# Side-chain edits in a minibinder against a bacterial BON domain protein

The binder covered an exposed β-strand edge, the face of a neighboring helix and part of the adjoining sheet on a BON domain-containing protein from an Anaerolineae bacterium. All structures and outcomes described here were computed, and none rests on a binding measurement.

Target sequence: MEPTEPRPDVDIEEDIKQIIHSFSPLQASRAYFTVHSENGVVTLKGNVRNPQARRVMVDNIPRIEGVKAVISEAFFDDEMIRFKVGELLPPGVHASVMFGAVALTGRLPSGASADIIIKAIAEIPGVLRVGADFGTVREAPLKSDSQ

Starting binder sequence: RRRRRRRRRFFYLLEDGDDGEEEVRRFEYEEDDDGNLYFYLPLSLSRRAARTLKDFVRAFYPSYRVYFHRRRRR

The predicted pose of the binder on its target:
């Protein structure tokens, strides 16, 4: 173990920016997450589009010179959220997720409460917004039968 | 005459209420014979909340023409 002078956090953050710029799904997610380095401890918070974008950050940031730890417990991808949302849905209700925005569709079974389901989904870590259209299962939006 | 049924449909959106309390809001909309969606927003809806709703609804129904009208009570 050789003593190493602490690497400035601004240099660590610049290396992280280069990781983000090198991977298109991270660039596409940039508005939805934050990165901060303090004394070599890097904190990731927010949402990315897919598991690979999350993995690129989580796997590569520890390899940056000067990084001592990576905190990512508040760093989510849409598939993580979609799976957790799916565990709460009654039969006939479907979910799509985009950067922590959850969209519910389908048919709410009798006895189920829209309010209760929506609020329960909002408690899932990483969920930022919940919208729903219950009542009928919506098919492809190009249903043009006029007869 | 039309087989048109005037179907009252609702879009639910979870929003922050006053002082950060979360509240599920319900917005009425109609679908016409051509598949266009007409959302009726209460006059009391703030400009910021209306923008949030419009953005979410357009993402929710990406293949639809969606129109928003502020509805006077009565």
């Amino acid at each position: 173990m050789e003593p190493t002078e602490p690497r400035p956090d601004v240099d660590i953050e610049e290396d992280i920016k280069q990781i983000i710029h090198s991977f298109s799904p991270l660039q596409a997610s940039r508005a939805y997450f934050t990165v901060h380095s303090e004394n070599g401890v890097v904190t990731l918070k927010g949402n990315v589009r897919n598991p690979q974008a999350r993995r690129v950050m989580v796997d590569n940031i520890p390899r940056i010179e000067g990084v001592k730890a990576v905190i990512s417990e508040a760093f989510f991808d849409d598939e993580m959220i979609r799976f957790k949302v799916g565990e709460l849905l009654p039969p006939g209700v479907h979910a799509s997720v985009m950067f922590g925005a959850v969209a519910l569709t389908g048919r709410l079974p009798s006895g189920a409460s829209a309010d209760i389901i929506i609020k329960a989904i909002a408690e899932i870590p990483g969920v930022l917004r919940v919208g729903a259209d219950f009542g009928t299962v919506r098919e492809a939006p190009l249903k043009s039968d006029s007869q | 005459r039309r087989r048109r049924r005037r179907r009252r449909r609702f879009f639910y959106l979870l929003e922050d209420g006053d002082d950060g309390e979360e509240e599920v809001r319900r917005f009425e909309y109609e679908e016409d014979d051509d598949g266009n969606l007409y959302f009726y927003l209460p006059l009391s809806l703030s400009r910021r909340a209306a923008r949030t709703l419009k953005d979410f609804v357009r993402a929710f129904y990406p293949s639809y023409r969606v129109y928003f009208h502020r509805r006077r009570r009565r």

The minibinder had 74 residues, and every residue numbered above 100 below belongs to the target. Its first strand paired with the target's edge strand through backbone hydrogen bonds to V130 and A132, while F56 and F60 of its helix lay against the sheet. Each variant was made from the incumbent, the best design up to that point, and compared with it.

## The flanking loops and the second strand

The loop edits V24→K and Y64→F were together predicted to be severely damaging. V24 had rested against D115, I118 and K119 of the target helix, and Y64 had hydrogen-bonded to R138. The variant could not be placed reliably, so its contacts were unknown. A positive charge near I118 and K119, or the loss of the tyrosine hydroxyl, may have been responsible.

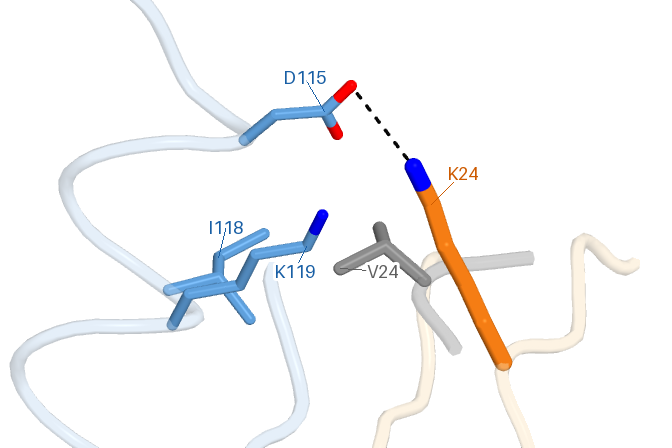
V24→K beside target D115, I118 and K119, with the old side chain in gray, the new one in orange and target residues in blue. In every panel, a dashed line is a polar contact in that particular model; a bond that most other predictions lack is treated as absent in the text.

Combining Y29→H in the second strand with Y61→K in a loop was predicted to be tolerated, and the starting design remained the incumbent. Both tyrosines had hydrogen-bonded to D133. H29 kept such a bond, and K61 formed a salt bridge. The binder shifted, losing the salt bridge from E31 to R138 but gaining one from R9 to D133, so gains and losses may have canceled.

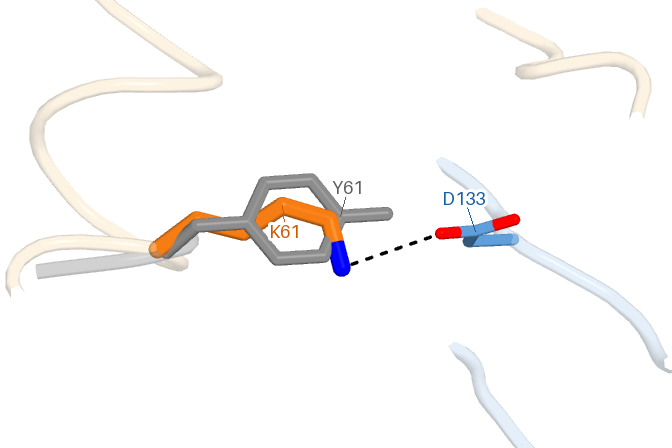
Y61→K beside target D133, with the old binder superimposed on the new pose.

## The paired strands and the contacts around D133

F10→Y and L13→D, both in the first strand, were computed to be strongly favorable, and this variant became the incumbent. Position 10 only grazed A132 and D133 with either ring. L13 had made little contact with V130 and G131, whereas D13 formed a salt bridge with R129, which binder E15 now also engaged. Acidic partners for this arginine offered the likeliest explanation, although neither edit was tested alone.

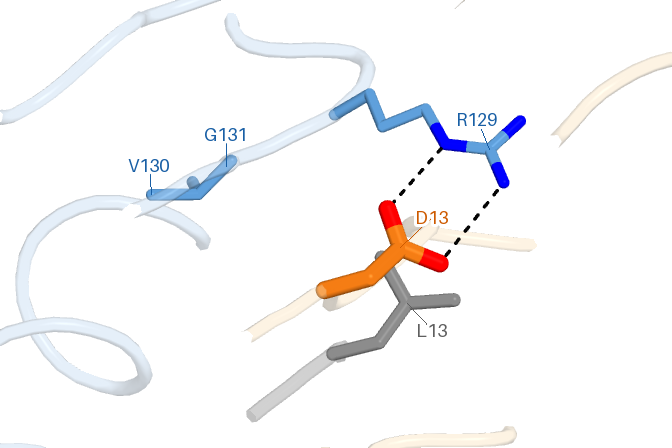
L13→D with target R129, V130 and G131.

A variant carrying R6→I in the first strand and Y61→K was far inferior by the score. Position 6 had no persistent contact before or after. K61 again formed a salt bridge with D133, replacing the tyrosine's hydrogen bond and packing. Charge may have been a poor substitute for the ring here, but the same edit had been tolerated alongside H29, so any cost depended on context.

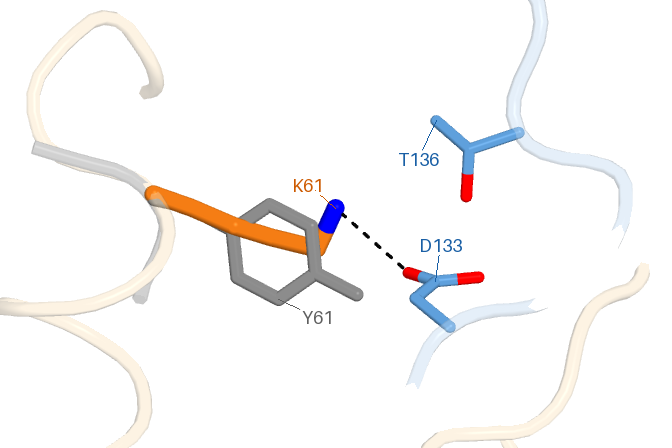
Y61→K near target D133 and T136, with the old binder superimposed on the new pose.

The single first-strand edit Y12→L was expected to reduce affinity sharply. Y12 had occupied a hydrophobic patch between the target's helix and edge strand, formed by A114, I118, A132 and F134. Leucine kept the backbone hydrogen bond to A132 but lost A114 and F134, and the binder moved. The smaller side chain apparently could not span the patch.

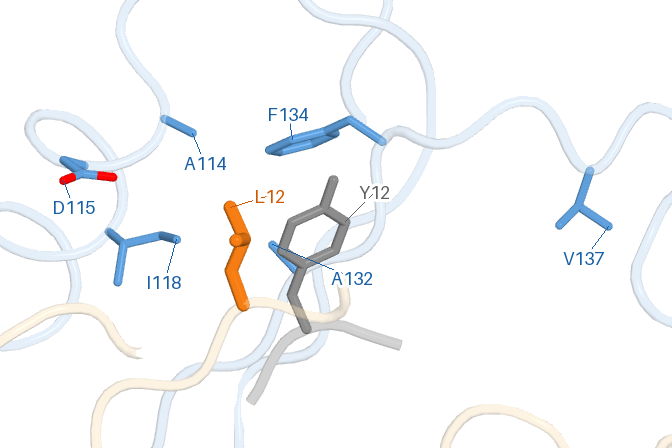
Y12→L among target A114, D115, I118, A132, F134 and V137.

Pairing the reversion Y10→F with the loop edit E22→D was computed to be neutral, and neither was kept. Position 22 stayed at the fringe of K119. In a shifted pose, F10 lay against G131 and A132, while F11 took over A114 and I118 from Y12 and formed a backbone hydrogen bond with A132. One aromatic ring thus seemed able to replace another in the patch.

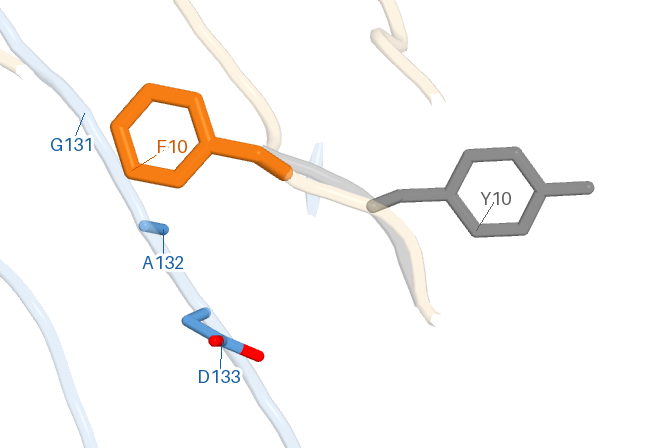
Y10→F near target G131, A132 and D133, with the old binder superimposed on the new pose.

R6→K together with Y61→R was expected to hurt badly. Position 6 again made no lasting contact, and R61 exchanged the tyrosine's hydrogen bond and packing for a salt bridge to D133. This suggested that the incumbent was better served by tyrosine at 61, although both damaging variants at that position had also altered R6.

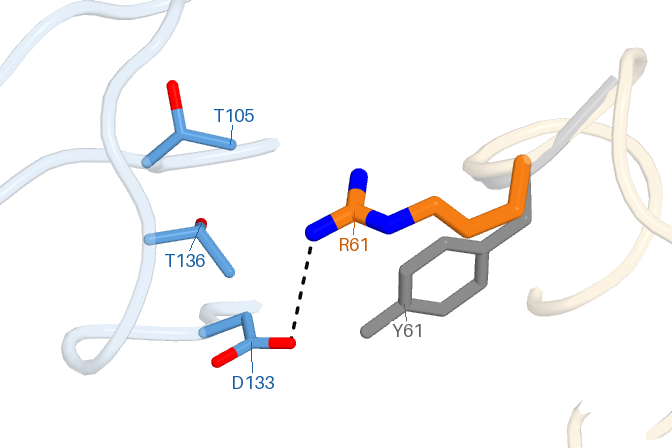
Y61→R near target T105, D133 and T136, with the old binder superimposed on the new pose.

Introducing Y12→K and, in the loop just beyond the strand, L14→E was computed to be highly unfavorable. Y12 had filled the hydrophobic patch, L14 had lain against I118, K119 and A122, and both had made backbone hydrogen bonds to the edge strand. No dependable pose emerged for the variant. The cost of burying charged groups on this largely nonpolar surface was a plausible cause.

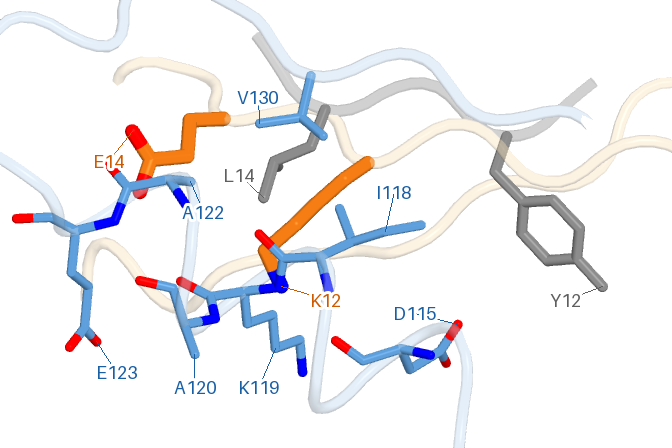
Y12→K and L14→E overlaid on the earlier design's pose, near target residues including I118, K119, A122 and V130.

## The first strand and the target helix

R9→F, in the first strand, was predicted to be advantageous and was carried forward into a new incumbent. R9 had lacked a stable contact, whereas F9 settled against G131 and A132, where glycine's lack of a side chain probably left room for a ring.

The strand also slid by two residues along the target. Y10 took over the hydrophobic patch and the backbone bond to A132, Y12 moved to pair with V130, and L14 paired with L128. The benefit may therefore have come from the new register as well as from the added ring.

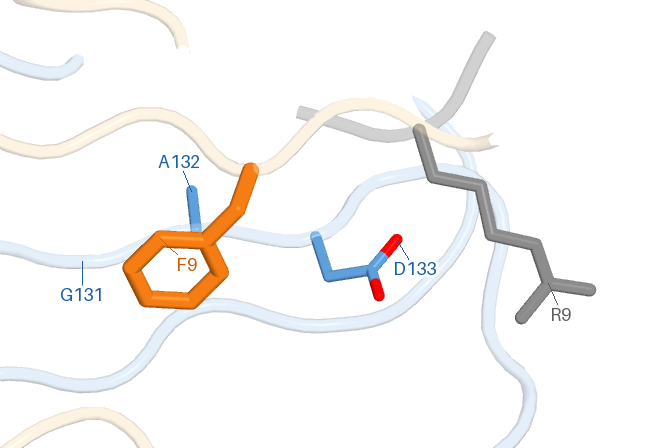
R9→F with target G131, A132 and D133, with the old binder superimposed on the new pose.

With R7→G in the first strand and V24→F in the loop, the design was level with the incumbent by the score and was not adopted. Glycine gave up only marginal contacts with D133, G135 and T136. F24 met D115, I118 and K119 just as valine had, so the site appeared to accept a larger nonpolar group. Elsewhere, L14 and F60 gained packing while E22 lost a backbone hydrogen bond to K119.

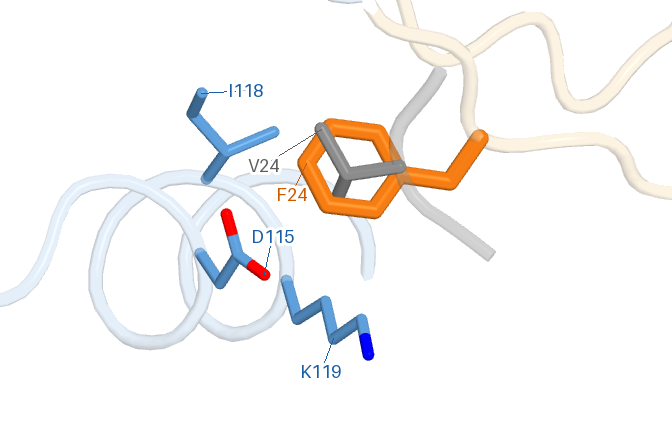
V24→F against target D115, I118 and K119.

Y12→L and L14→V were jointly predicted to be tolerated, leaving the incumbent in place. L12 retained I118, K119 and A122, V14 retained A122 and L128, and both kept their backbone bonds, although E22 lost its bond to K119. The contrast with the earlier Y12→L result fitted the change of register: once outside the broad patch, position 12 apparently no longer needed a ring.

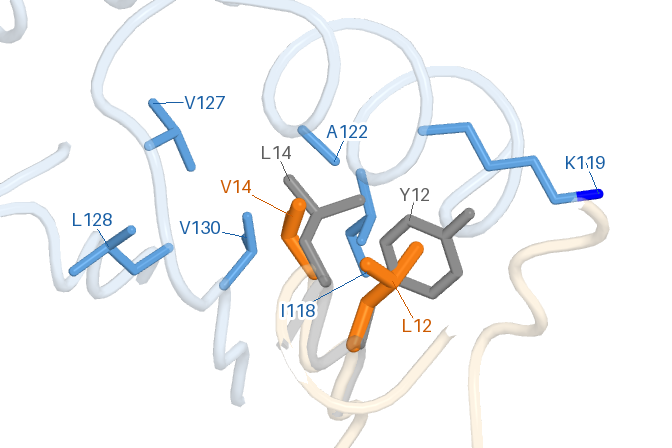
Y12→L and L14→V with target I118, K119, A122, V127, L128 and V130.

The first-strand pair Y10→L and D13→L was expected to reduce affinity greatly. L10 lost the hydrophobic patch and the backbone bond to A132, and L13 lost the salt bridge to R129. The strand slipped back toward its former register, with Y12 returning to A114 and A132 and F9 losing its packing. Either edit could have contributed.

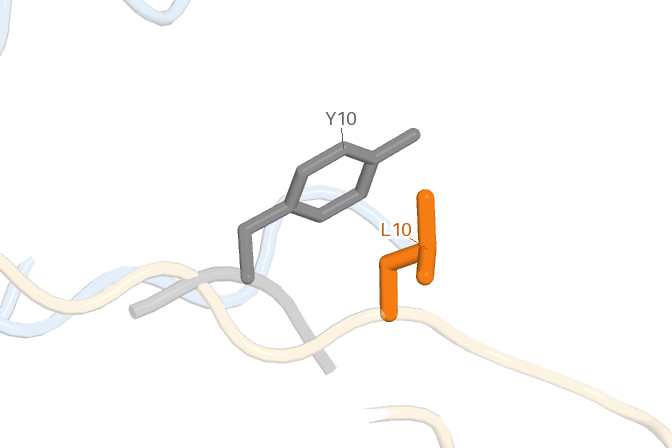
Y10→L, with the old binder superimposed on the new pose and no target residue near enough to draw.

R8→H, earlier in the same strand, was computed to make no appreciable difference and was not retained. Both side chains merely brushed A132 and D133, consistent with a peripheral position.

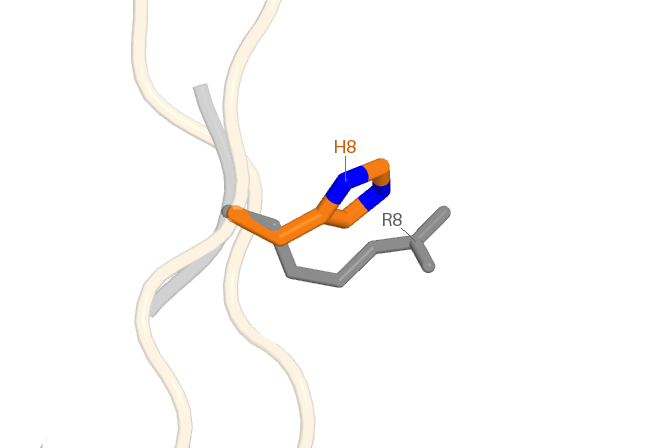
R8→H, with no target residue near enough to draw.

The edits Y12→H and D34→G were expected neither to help nor to hurt, and the incumbent stood. H12 kept I118 and the backbone bond to V130 but gave up K119 and A122. Loop position 34 had no regular contact in either form. In this register, backbone pairing at position 12 seemed to matter more than the full reach of its side chain.

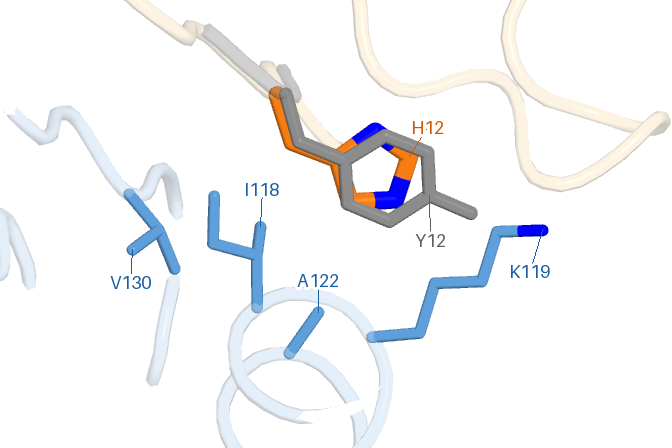
Y12→H with target I118, K119, A122 and V130.

## The sheet face and its margins

On its own, the second-strand edit Y29→L was predicted to be tolerated, but it was not carried forward. Leucine lost the hydrogen bond to D133 and most of the packing against it. Binder R7 gained a salt bridge to the same aspartate, which may have compensated.

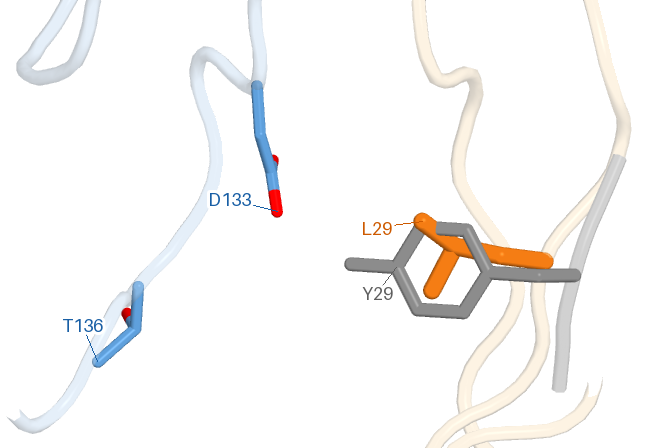
Y29→L near target D133 and T136.

Y10→D in the first strand, combined with F60→M in the binder helix, was far inferior by the score. D10 preserved the backbone bond to A132 but lost the hydrophobic packing and brought a negative charge close to D115. M60 kept A103, A132 and D133, lost L104 and T105, and gained G131. Both edits had thus removed contacts, and this variant could not separate their effects.

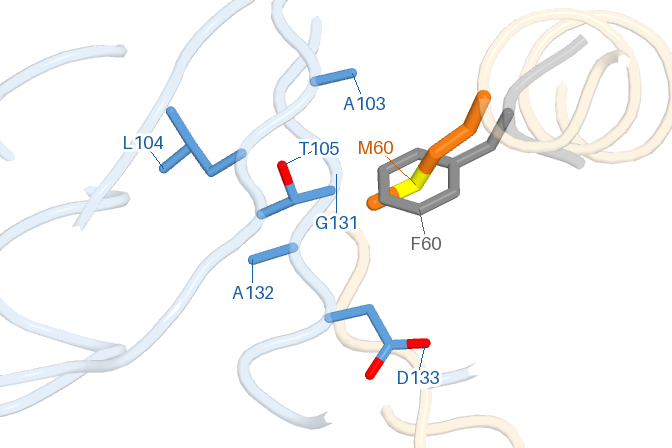
F60→M, made alongside Y10→D, with target A103, L104, T105, G131, A132 and D133.

F60→M alone was computed to be neutral, and the incumbent was unchanged. F60 had covered A103, L104, T105, A132 and D133, whereas methionine touched only A103, and neighboring F56 gained V130. The contacts did not fully explain why so much packing was dispensable. The result pointed to Y10→D as the main source of damage in the preceding variant.

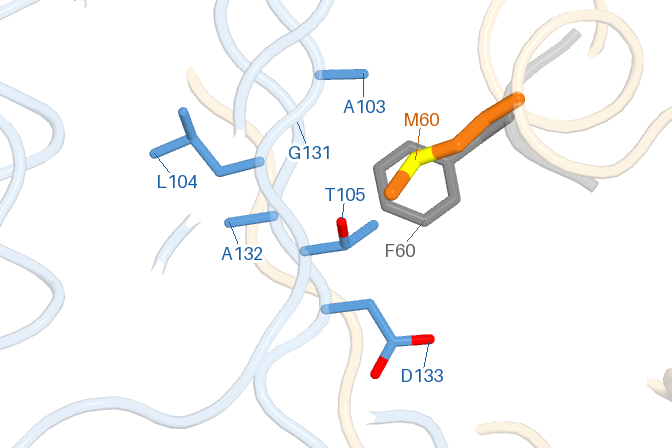
F60→M alone, with target A103, L104, T105, G131, A132 and D133.

## The interface as a whole

The best design carried R9→F, F10→Y and L13→D. It was far superior to the starting design by the score, and its interface was predicted with confidence.

Final binder sequence: RRRRRRRRFYFYDLEDGDDGEEEVRRFEYEEDDDGNLYFYLPLSLSRRAARTLKDFVRAFYPSYRVYFHRRRRR

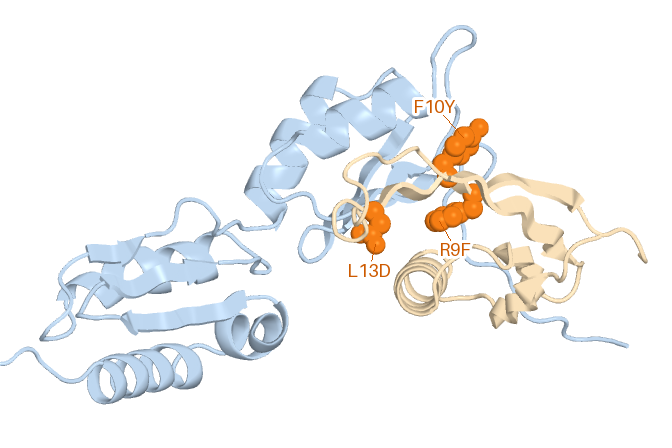
The final complex, with the target in pale blue, the binder in pale orange and side chains that differ from the start as orange spheres.

The predictions favored a binder strand paired with the target backbone at A132, V130 and L128, with an aromatic ring in the patch formed by A114, I118, A132 and F134. Y10 supplied that ring in the final register, and the requirement appeared to follow the target site as different binder residues moved into it. Also favored were phenylalanine at position 9, against G131 and A132, and acidic residues at 13 and 15, beside R129.

Along the target helix, positions 12, 14 and 24 accepted uncharged side chains of different sizes. F56 and F60 covered the sheet, where methionine could stand in at 60. At D133, tyrosine was the most dependable choice for position 61, while Y29 was replaceable. The predictions argued against shrinking or charging the residue in the aromatic patch and, on the evidence of paired edits, against placing charges on the helix's nonpolar face or trading Y61 for a salt bridge.